Target, Immunity protein 53 from Mycobacteriales (possibly one domain of it): MSDDTEVLSTDARLRGHVFYVDGDWFFDVDWVRPDGTRDTDINSYEYGLIDPGPDPRLSGMRIVERIISEFDEKYRDLPYGSPRP

Starting antibody Fv: VH: EVQLQESGPSLVKPSQTLSLTCSVTGDSDKEYLLSWIRKFPGNKLEYMGYIRDDRRKHYHPSLKSRISITRDTSKNQYYLQLNSVTTEDTATYYCASAPLRVWGAGTTVTVSS VL: DIVLTQSPATLSVTPGDSVSLSCRASQSVLDYPHWYQQKSHESPRLLIKYYSETLSGIPSRFSGSGSGTDFTLSINSVETEDFGMYFCQQVFFFHFTFGGGTKLEIK

Here is the predicted structure of the unmutated complex.
């Protein structure tokens, strides 16, 4: 999995990514439409700011991976569009 | 360098829709993330939600059924709509650029019959 | 939801005193909160990003510290322009929660 790619849930319904805008690093974990695109018309499953530390992209990807792993382990039956419990 | 200013009614009746505008001046670039925040009597702040440059929107879960945040890029304006207001929605409303580094002056809205 | 509890609600001090304002999260956060100052009739002003990174133009007497669930804003030698409300905000889990605020007032 490369730094520029997404992290997907096992069922491919969630897609996490890290991005930089206006001086800050963010992560999103988005719901994915049946056509494979992220659904920007609804709230993300989870999102937040990333501490800029020495490697904010890596830090953000670790957060995304933990959230996705939690979903796969505990929340795989959530309805599409649900917020992170 | 960028400046934000809220505008809209100061009084709204219960059950009506509160509509506010945030106008952006001083910088021709679009805001990447524009947030709405409100301060209740008693000095409590609530982050209401945002709209981002890629049209992504996020809303506080308690408001999700009643809130809409939109923008008009031709006017460099952002809008807040809050439906079905009650007296509990009385607050000072702010817009702010992400992540809350630049704030508007705020506009006080009273919800009263 | 993450609840941020700020204490004390009001802190009365004399200019020149050094003070600490507390912000406690209901669960551990991945990173440190932001801190805001709001003076009477003004908008909130971001003082500190990520607990410890003061913004350009913020006096060095302001500093952040803490970890896990307990965070502190410190003001060394309070000046008269420092009186007002102080808010902490978590920015890591959905919906960016604010604390209830601490009022810093002259004794």
């Amino acid at each position: 999995m490369s730094d520029d790619t997404e992290v997907l849930s096992t069922d491919a319904r969630l897609r996490g990514h890290v991005f930089y805008v206006d001086g800050d690093w963010f992560f999103d974990v988005d719901w994915v439409r049946p056509d494979g695109t992220r659904d920007t018309d609804i709230n993300s499953y989870e999102y937040g700011l990333i501490d800029p530390g020495p490697d904010p992209r890596l830090s953000g990807m670790r957060i995304v991976e933990r959230i996705i792993s939690e979903f796969d382990e505990k929340y795989r039956d959530l309805p599409y569009g649900s917020p992170r419990p | 360098e960028v400046q934000l200013q809220e505008s809209g009614p100061s009084l709204v009746k219960p059950s009506q829709t509160l509509s506010l505008t945030c106008s952006v001046t001083g910088d021709s670039d679009k805001e990447y993330l524009l947030s709405w925040i409100r301060k209740f009597p008693g000095n409590k702040l609530e982050y209401m939600g945002y709209i981002r440059d890629d049209r992504r929107k996020h809303y506080h879960p308690s408001l999700k059924s009643r809130i809409s945040i939109t923008r008009d890029t031709s006017k460099n304006q952002y809008y807040l709509q809050l439906n079905s207001v009650t007296t509990e929605d009385t607050a000072t409303y702010y817009c702010a650029s992400a992540p809350l580094r630049v704030w508007g002056a705020g506009t006080t809205v009273t919800v009263s019959s | 939801d993450i609840v941020l509890t700020q204490s004390p609600a009001t802190l009365s001090v004399t200019p020149g005193d050094s003070v600490s304002l507390s912000c406690r999260a209901s669960q551990s956060v991945l990173d440190y909160p932001h801190w805001y100052q709001q003076k009477s009739h003004e908008s909130p002003r971001l003082l500190i990003k990520y607990y410890s990174e003061t913004l350009s133009g913020i006096p060095s007497r302001f500093s952040g510290s803490g970890s896990g669930t307990d965070f502190t804003l410190s003001i060394n030698s309070v000046e008269t322009e420092d009186f007002g409300m102080y808010f902490c905000q978590q920015v890591f889990f959905f919906h960016f929660t604010f604390g209830g605020g601490t009022k810093l007032e002259i004794k």

The site covered strands bearing target Phe19, Val21, Phe26, Asp28, Asp30 and Glu46 through Leu49, plus neighbouring loops and helical Ile63. It mixed hydrophobic side chains with many acidic ones. Numbering is sequential along each chain. All structures and outcomes here were computed, not measured.

Relative to the start, heavy-chain Tyr50 to Arg with light-chain Phe92 to Tyr seemed to strongly disfavor complex formation. Tyr50 had packed against target Tyr47, while Phe92 only grazed the target. This mutant could not be placed reliably, leaving the cause unclear.

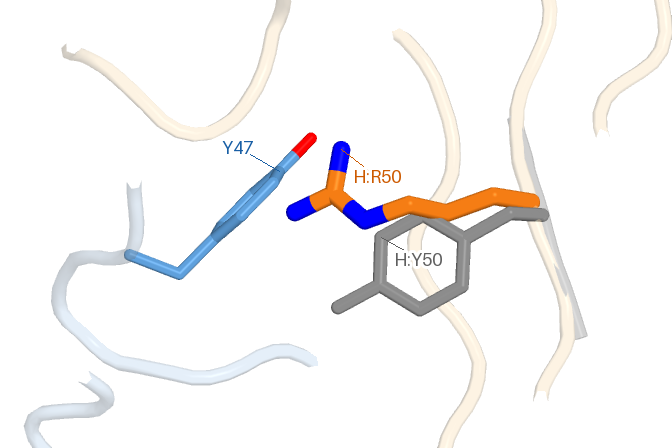
Heavy-chain Tyr50 to Arg, overlaid on the earlier pose beside target Tyr47, with the old side chain gray, the new orange and the target blue. Only one of the repeated predictions is pictured each time, with dashes for its possible hydrogen bonds; the text counts only contacts that most of the models share.

Heavy-chain Leu33 to Val with Arg52 to Tyr gave a badly compromised predicted affinity. Leu33 had touched target Phe26, and Arg52 had lain against target Phe19 while pairing with Asp28. Tyrosine cannot form that salt bridge, though no dependable pose emerged to check.

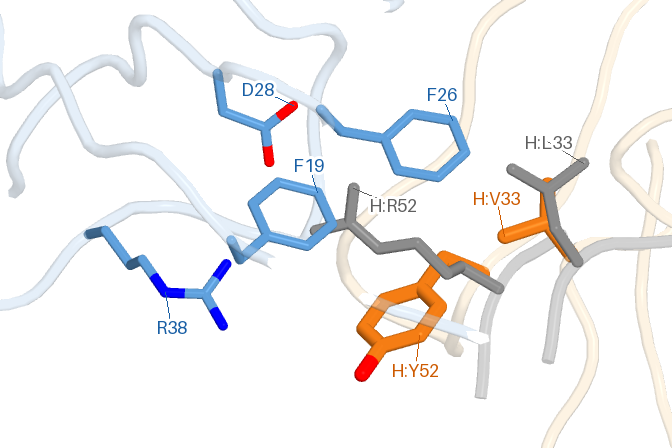
Heavy-chain Arg52 to Tyr and Leu33 to Val, overlaid on the earlier pose near target Phe19, Phe26 and Asp28.

The predicted affinity conferred by heavy-chain Pro99 to Ser with light-chain Phe94 to Ser far exceeded that of the start. Ser99 hydrogen-bonded to target Asp24, where proline had only packed. Ser94 kept the old contacts, adding a side-chain hydrogen bond to target Glu46 and a backbone one to Tyr47. Small hydroxyls plausibly suited these carboxylates, and this mutant became the working design.

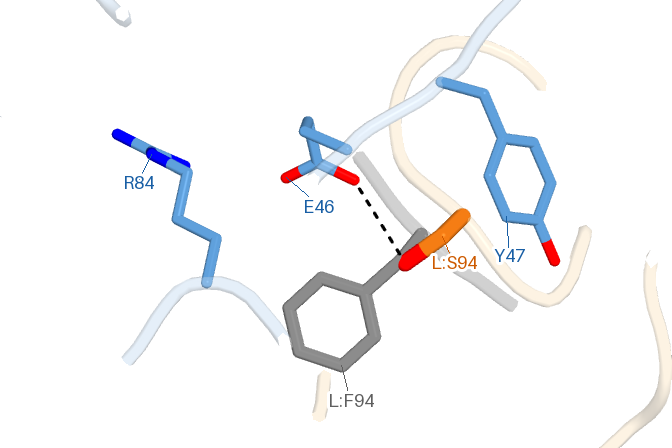
Light-chain Phe94 to Ser near target Glu46 and Tyr47.

Heavy-chain His58 to Arg with Leu100 to Lys seemed to strongly disfavor binding and was dropped. His58 had nestled against target Asn43, Ser44 and Tyr47, hydrogen-bonding to Ser44. Arginine hardly reached the target, and the binder shifted, losing contact with target Phe19 and Phe26. Neither residue at heavy-chain 100 made lasting contact.

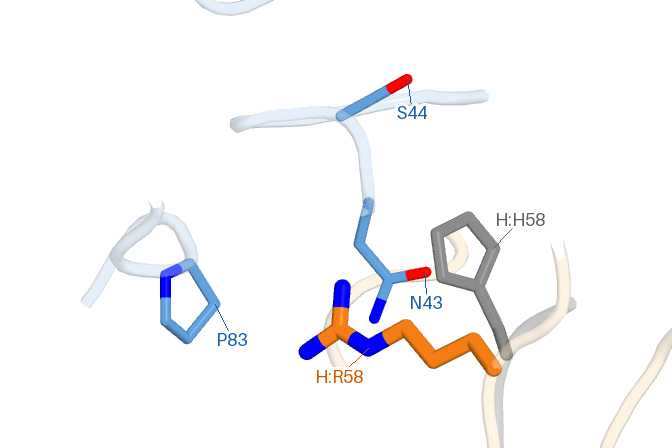
Heavy-chain His58 to Arg near target Asn43 and Ser44, with the old binder overlaid on the new pose.

Heavy-chain Ser99 to Ile with light-chain Tyr50 to Phe improved the predicted affinity. Both positions gave up hydrogen bonds to target Asp24. Instead, Ile99 packed against target Phe26 and Leu49, while Phe50 lay along target Leu49 through Pro52. Covering this hydrophobic patch apparently outweighed the lost bonds, and both edits joined the working design.

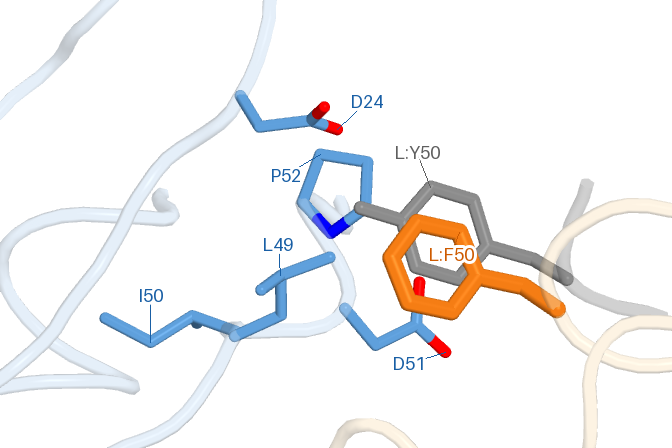
Light-chain Tyr50 to Phe near target Asp24 and Leu49 through Pro52.

With heavy-chain Tyr50 to Phe, heavy-chain Arg56 to Lys and light-chain Phe96 to Leu, predicted affinity fell far behind the working design's. Phe50 still met target Tyr47, and Lys56 retained arginine's salt bridge to target Asp30. Leu96, however, lost the ring's packing on target Tyr47, Gly48 and Leu49, a possible but unisolated cause.

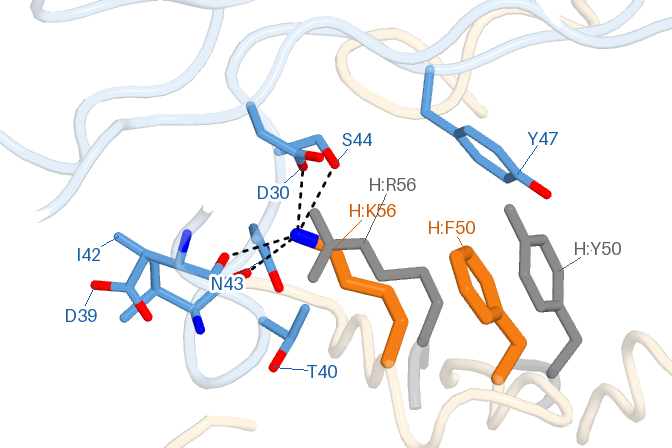
Heavy-chain Arg56 to Lys and Tyr50 to Phe near target Asp30, Thr40 and Tyr47.

Light-chain Asp31 to Ser, Phe92 to Ser and His95 to Pro together seemed to favor complex formation. Ser31 still touched target Asp51 but no longer set a negative charge beside it, probably easing repulsion. Light-chain 92 remained peripheral, and Pro95 gave up a backbone hydrogen bond to target Tyr47. All three edits were carried forward.

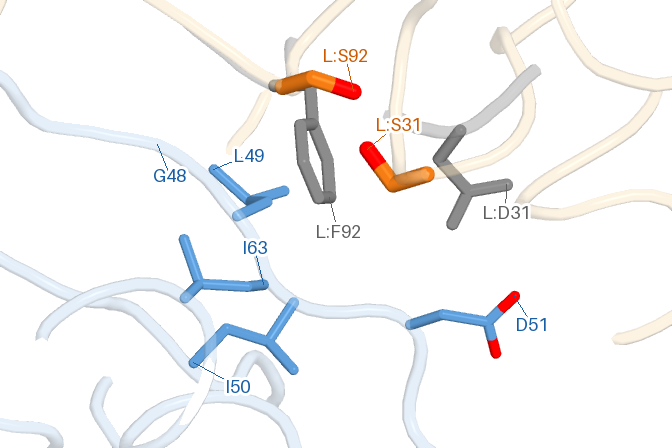
Light-chain Phe92 to Ser and Asp31 to Ser near target Gly48, Leu49 and Asp51.

Heavy-chain Tyr50 to Phe with Arg56 to Asn compromised the predicted affinity. Phe50 preserved the packing on target Tyr47. Arg56 had paired with target Asp30 and hydrogen-bonded to Ser44 and the backbones of Thr40 and Ile42. The shorter, neutral asparagine kept none of those bonds.

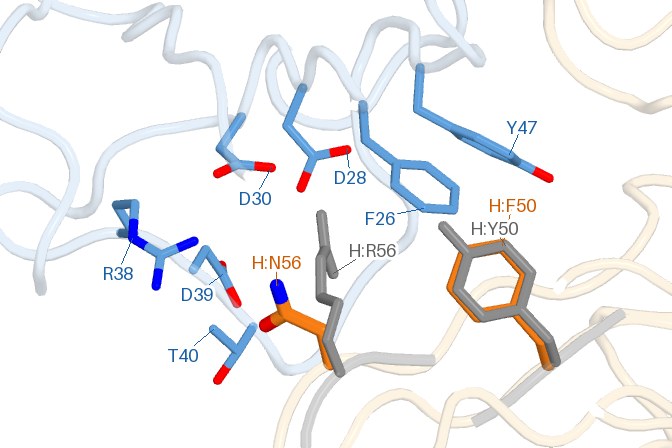
Heavy-chain Arg56 to Asn and Tyr50 to Phe near target Asp30, Thr40 and Tyr47.

The modelled affinity with heavy-chain Arg56 to Ser and light-chain Ser92 to Asn trailed the working design's by a wide margin. Ser56 found a hydrogen bond to target Arg38, apparently a poor substitute for arginine's network. Asn92 stayed at the fringe.

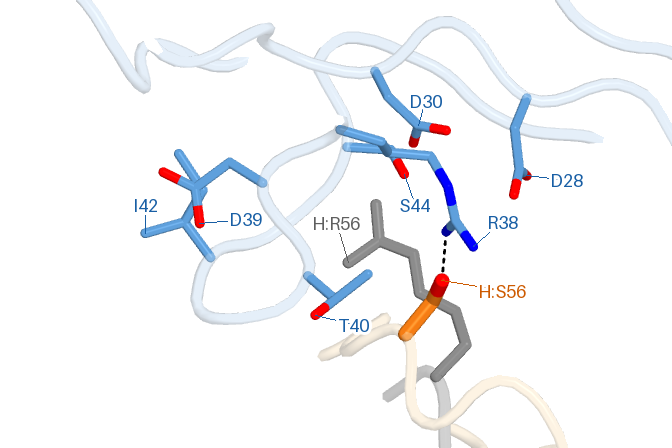
Heavy-chain Arg56 to Ser near target Asp30, Arg38 and Thr40.

Heavy-chain Arg52 to Thr with Asp53 to Tyr seemed to disfavor binding. Both new residues packed on target Val21, but threonine lost the Asp28 salt bridge and Phe19 contact. Heavy-chain Arg56 also traded target Thr40 and Ile42 for His17 and Phe19.

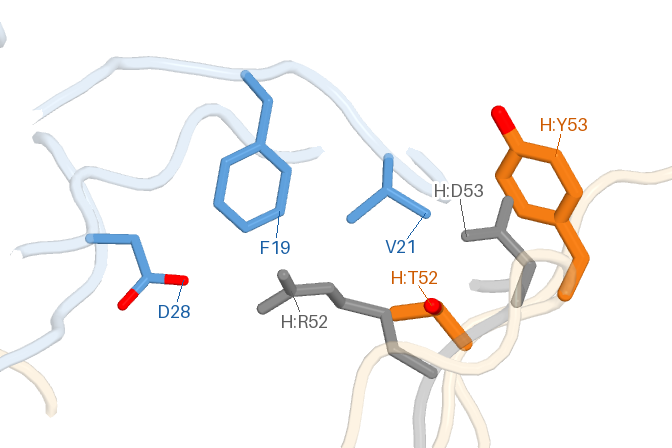
Heavy-chain Arg52 to Thr and Asp53 to Tyr near target Phe19, Val21 and Asp28.

Heavy-chain Tyr59 to Arg with light-chain Leu30 to Thr lowered the predicted affinity. Arg59 kept the backbone hydrogen bond to target Asn43 and added a bond to the Asp41 backbone, while Thr30 still touched target Ile63. These contacts did not explain the decline.

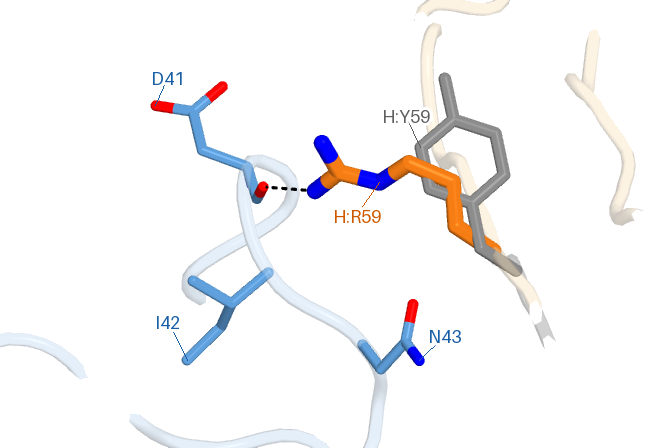
Heavy-chain Tyr59 to Arg near target Asp41 and Asn43.

The affinity computed for heavy-chain Arg56 to Leu with light-chain Ser92 to Asp fell far short of the working design's. Leucine offered neither charge nor side-chain hydrogen bonds to target Asp30 and the adjacent loop. Asp92, like serine, only brushed the target.

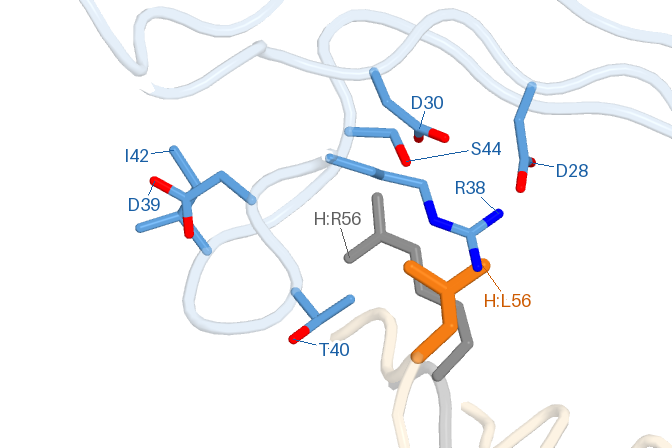
Heavy-chain Arg56 to Leu near target Asp30, Thr40 and Ser44.

Heavy-chain Arg56 to Gly with Tyr59 to Leu seemed to strongly disfavor complex formation. Leu59 kept the backbone bond to target Asn43, but glycine stripped away the arginine's interactions, and heavy-chain His58 lost its bond to target Ser44.

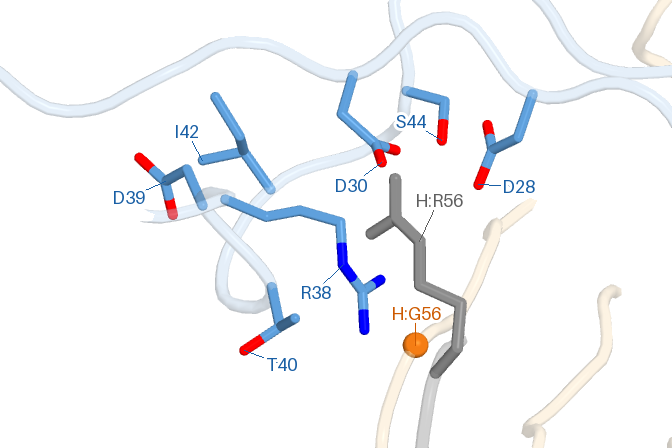
Heavy-chain Arg56 to Gly near target Asp30, Thr40 and Ser44.

Heavy-chain Arg56 to Ser, light-chain Tyr32 to Gln and light-chain Ser94 to Arg severely compromised the predicted affinity. They removed side chains that had bonded to target Asp30 and Glu46, whereas Tyr32 had lacked stable contact. The resulting pose was too uncertain to interpret.

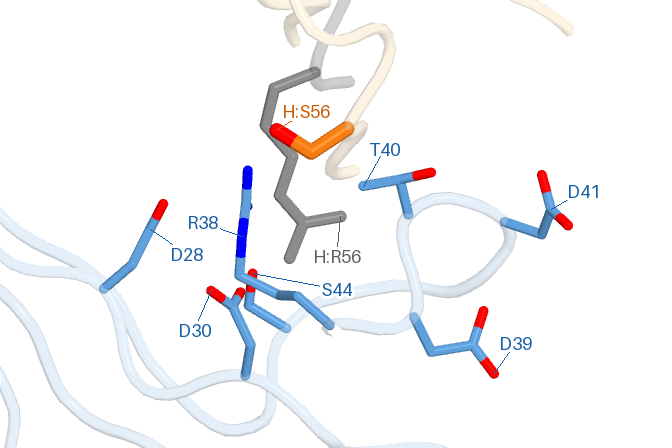
Heavy-chain Arg56 to Ser near target Asp30, Thr40 and Ser44.

With heavy-chain Asp53 to Trp and Arg56 to Asn, predicted affinity trailed the working design's. Asp53 had skimmed target Val21, and tryptophan found no lasting partner. Asn56 again failed to replace the salt bridge to target Asp30.

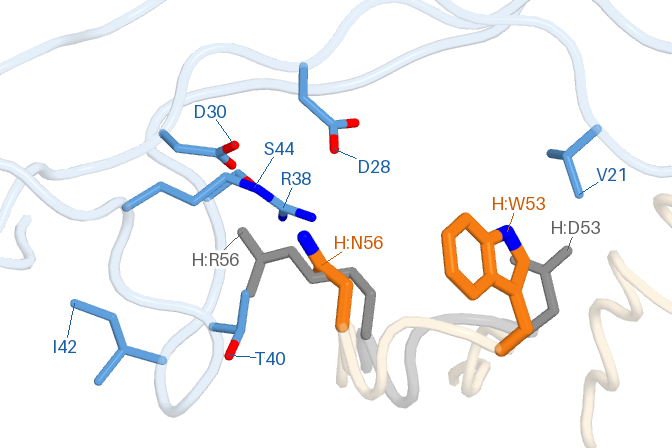
Heavy-chain Arg56 to Asn and Asp53 to Trp near target Val21 and Asp30.

Heavy-chain His58 to Arg, heavy-chain Ala98 to Gly and light-chain Phe96 to Ile seemed to strongly disfavor binding. Arg58 gained salt bridges to target Asp28 and Asp30, but heavy-chain Arg56 lost its bonds to target Thr40 and Ile42, perhaps through crowding. Ile96 lost target Gly48 and Leu49, while Gly98 remained marginal.

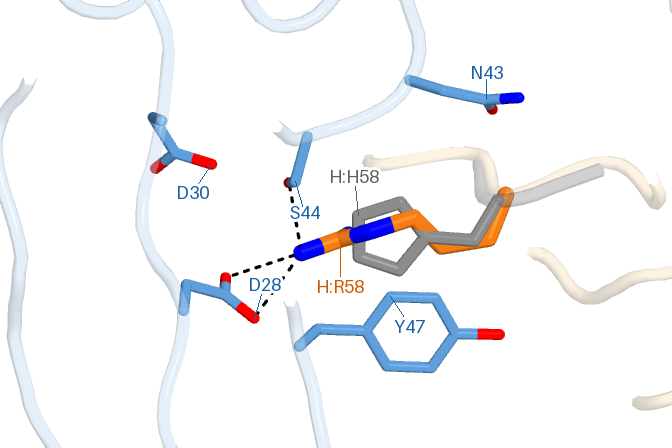
Heavy-chain His58 to Arg near target Asp28, Asp30 and Ser44.

The predicted affinity with heavy-chain Arg56 to Gly, heavy-chain Tyr59 to Gly and light-chain Ser94 to Gln lagged far behind the working design's. The binder shifted. Gly56 managed only a backbone bond to target Thr40, Gly59 lost the bond to target Asn43, and Gln94 lacked serine's side-chain bond to target Glu46.

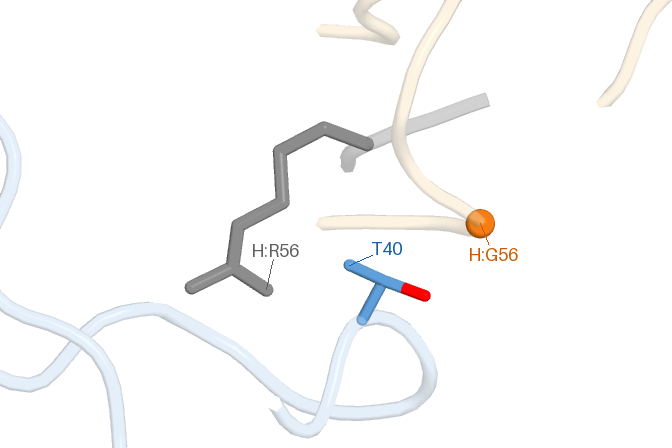
Heavy-chain Arg56 to Gly near target Thr40, with the old binder overlaid on the new pose.

The best design, predicted to bind far better than the start, thus carried heavy-chain Ile99 and light-chain Ser31, Phe50, Ser92, Ser94 and Pro95: VH: EVQLQESGPSLVKPSQTLSLTCSVTGDSDKEYLLSWIRKFPGNKLEYMGYIRDDRRKHYHPSLKSRISITRDTSKNQYYLQLNSVTTEDTATYYCASAILRVWGAGTTVTVSS VL: DIVLTQSPATLSVTPGDSVSLSCRASQSVLSYPHWYQQKSHESPRLLIKFYSETLSGIPSRFSGSGSGTDFTLSINSVETEDFGMYFCQQVSFSPFTFGGGTKLEIK

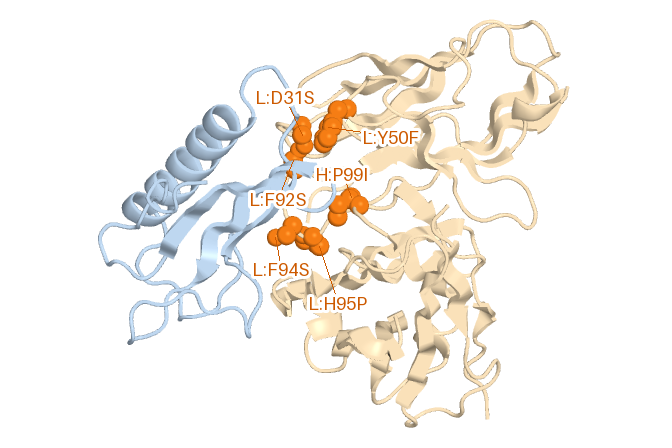
The final complex, with the target pale blue, the binder pale orange and side chains differing from the start as orange spheres.

Because edits always came in groups, single-position lessons remained inferences. On the polar side, the predictions favored heavy-chain Arg52 and Arg56 facing target Asp28 and Asp30, heavy-chain His58 at target Ser44, and a small hydroxyl at light-chain 94 for target Glu46. On the hydrophobic side, they favored heavy-chain Leu33 and Ile99 over target Phe26, light-chain Phe50 and Phe96 around target Leu49, and an aromatic ring at heavy-chain 50 against target Tyr47.

They argued against an acidic residue at light-chain 31 beside target Asp51, aliphatic replacements for light-chain Phe96, and any tested replacement for heavy-chain Arg56, even lysine. Although the site was acidic, no mutant that introduced an arginine was predicted to bind better, so well-placed charge appeared to matter more than extra charge.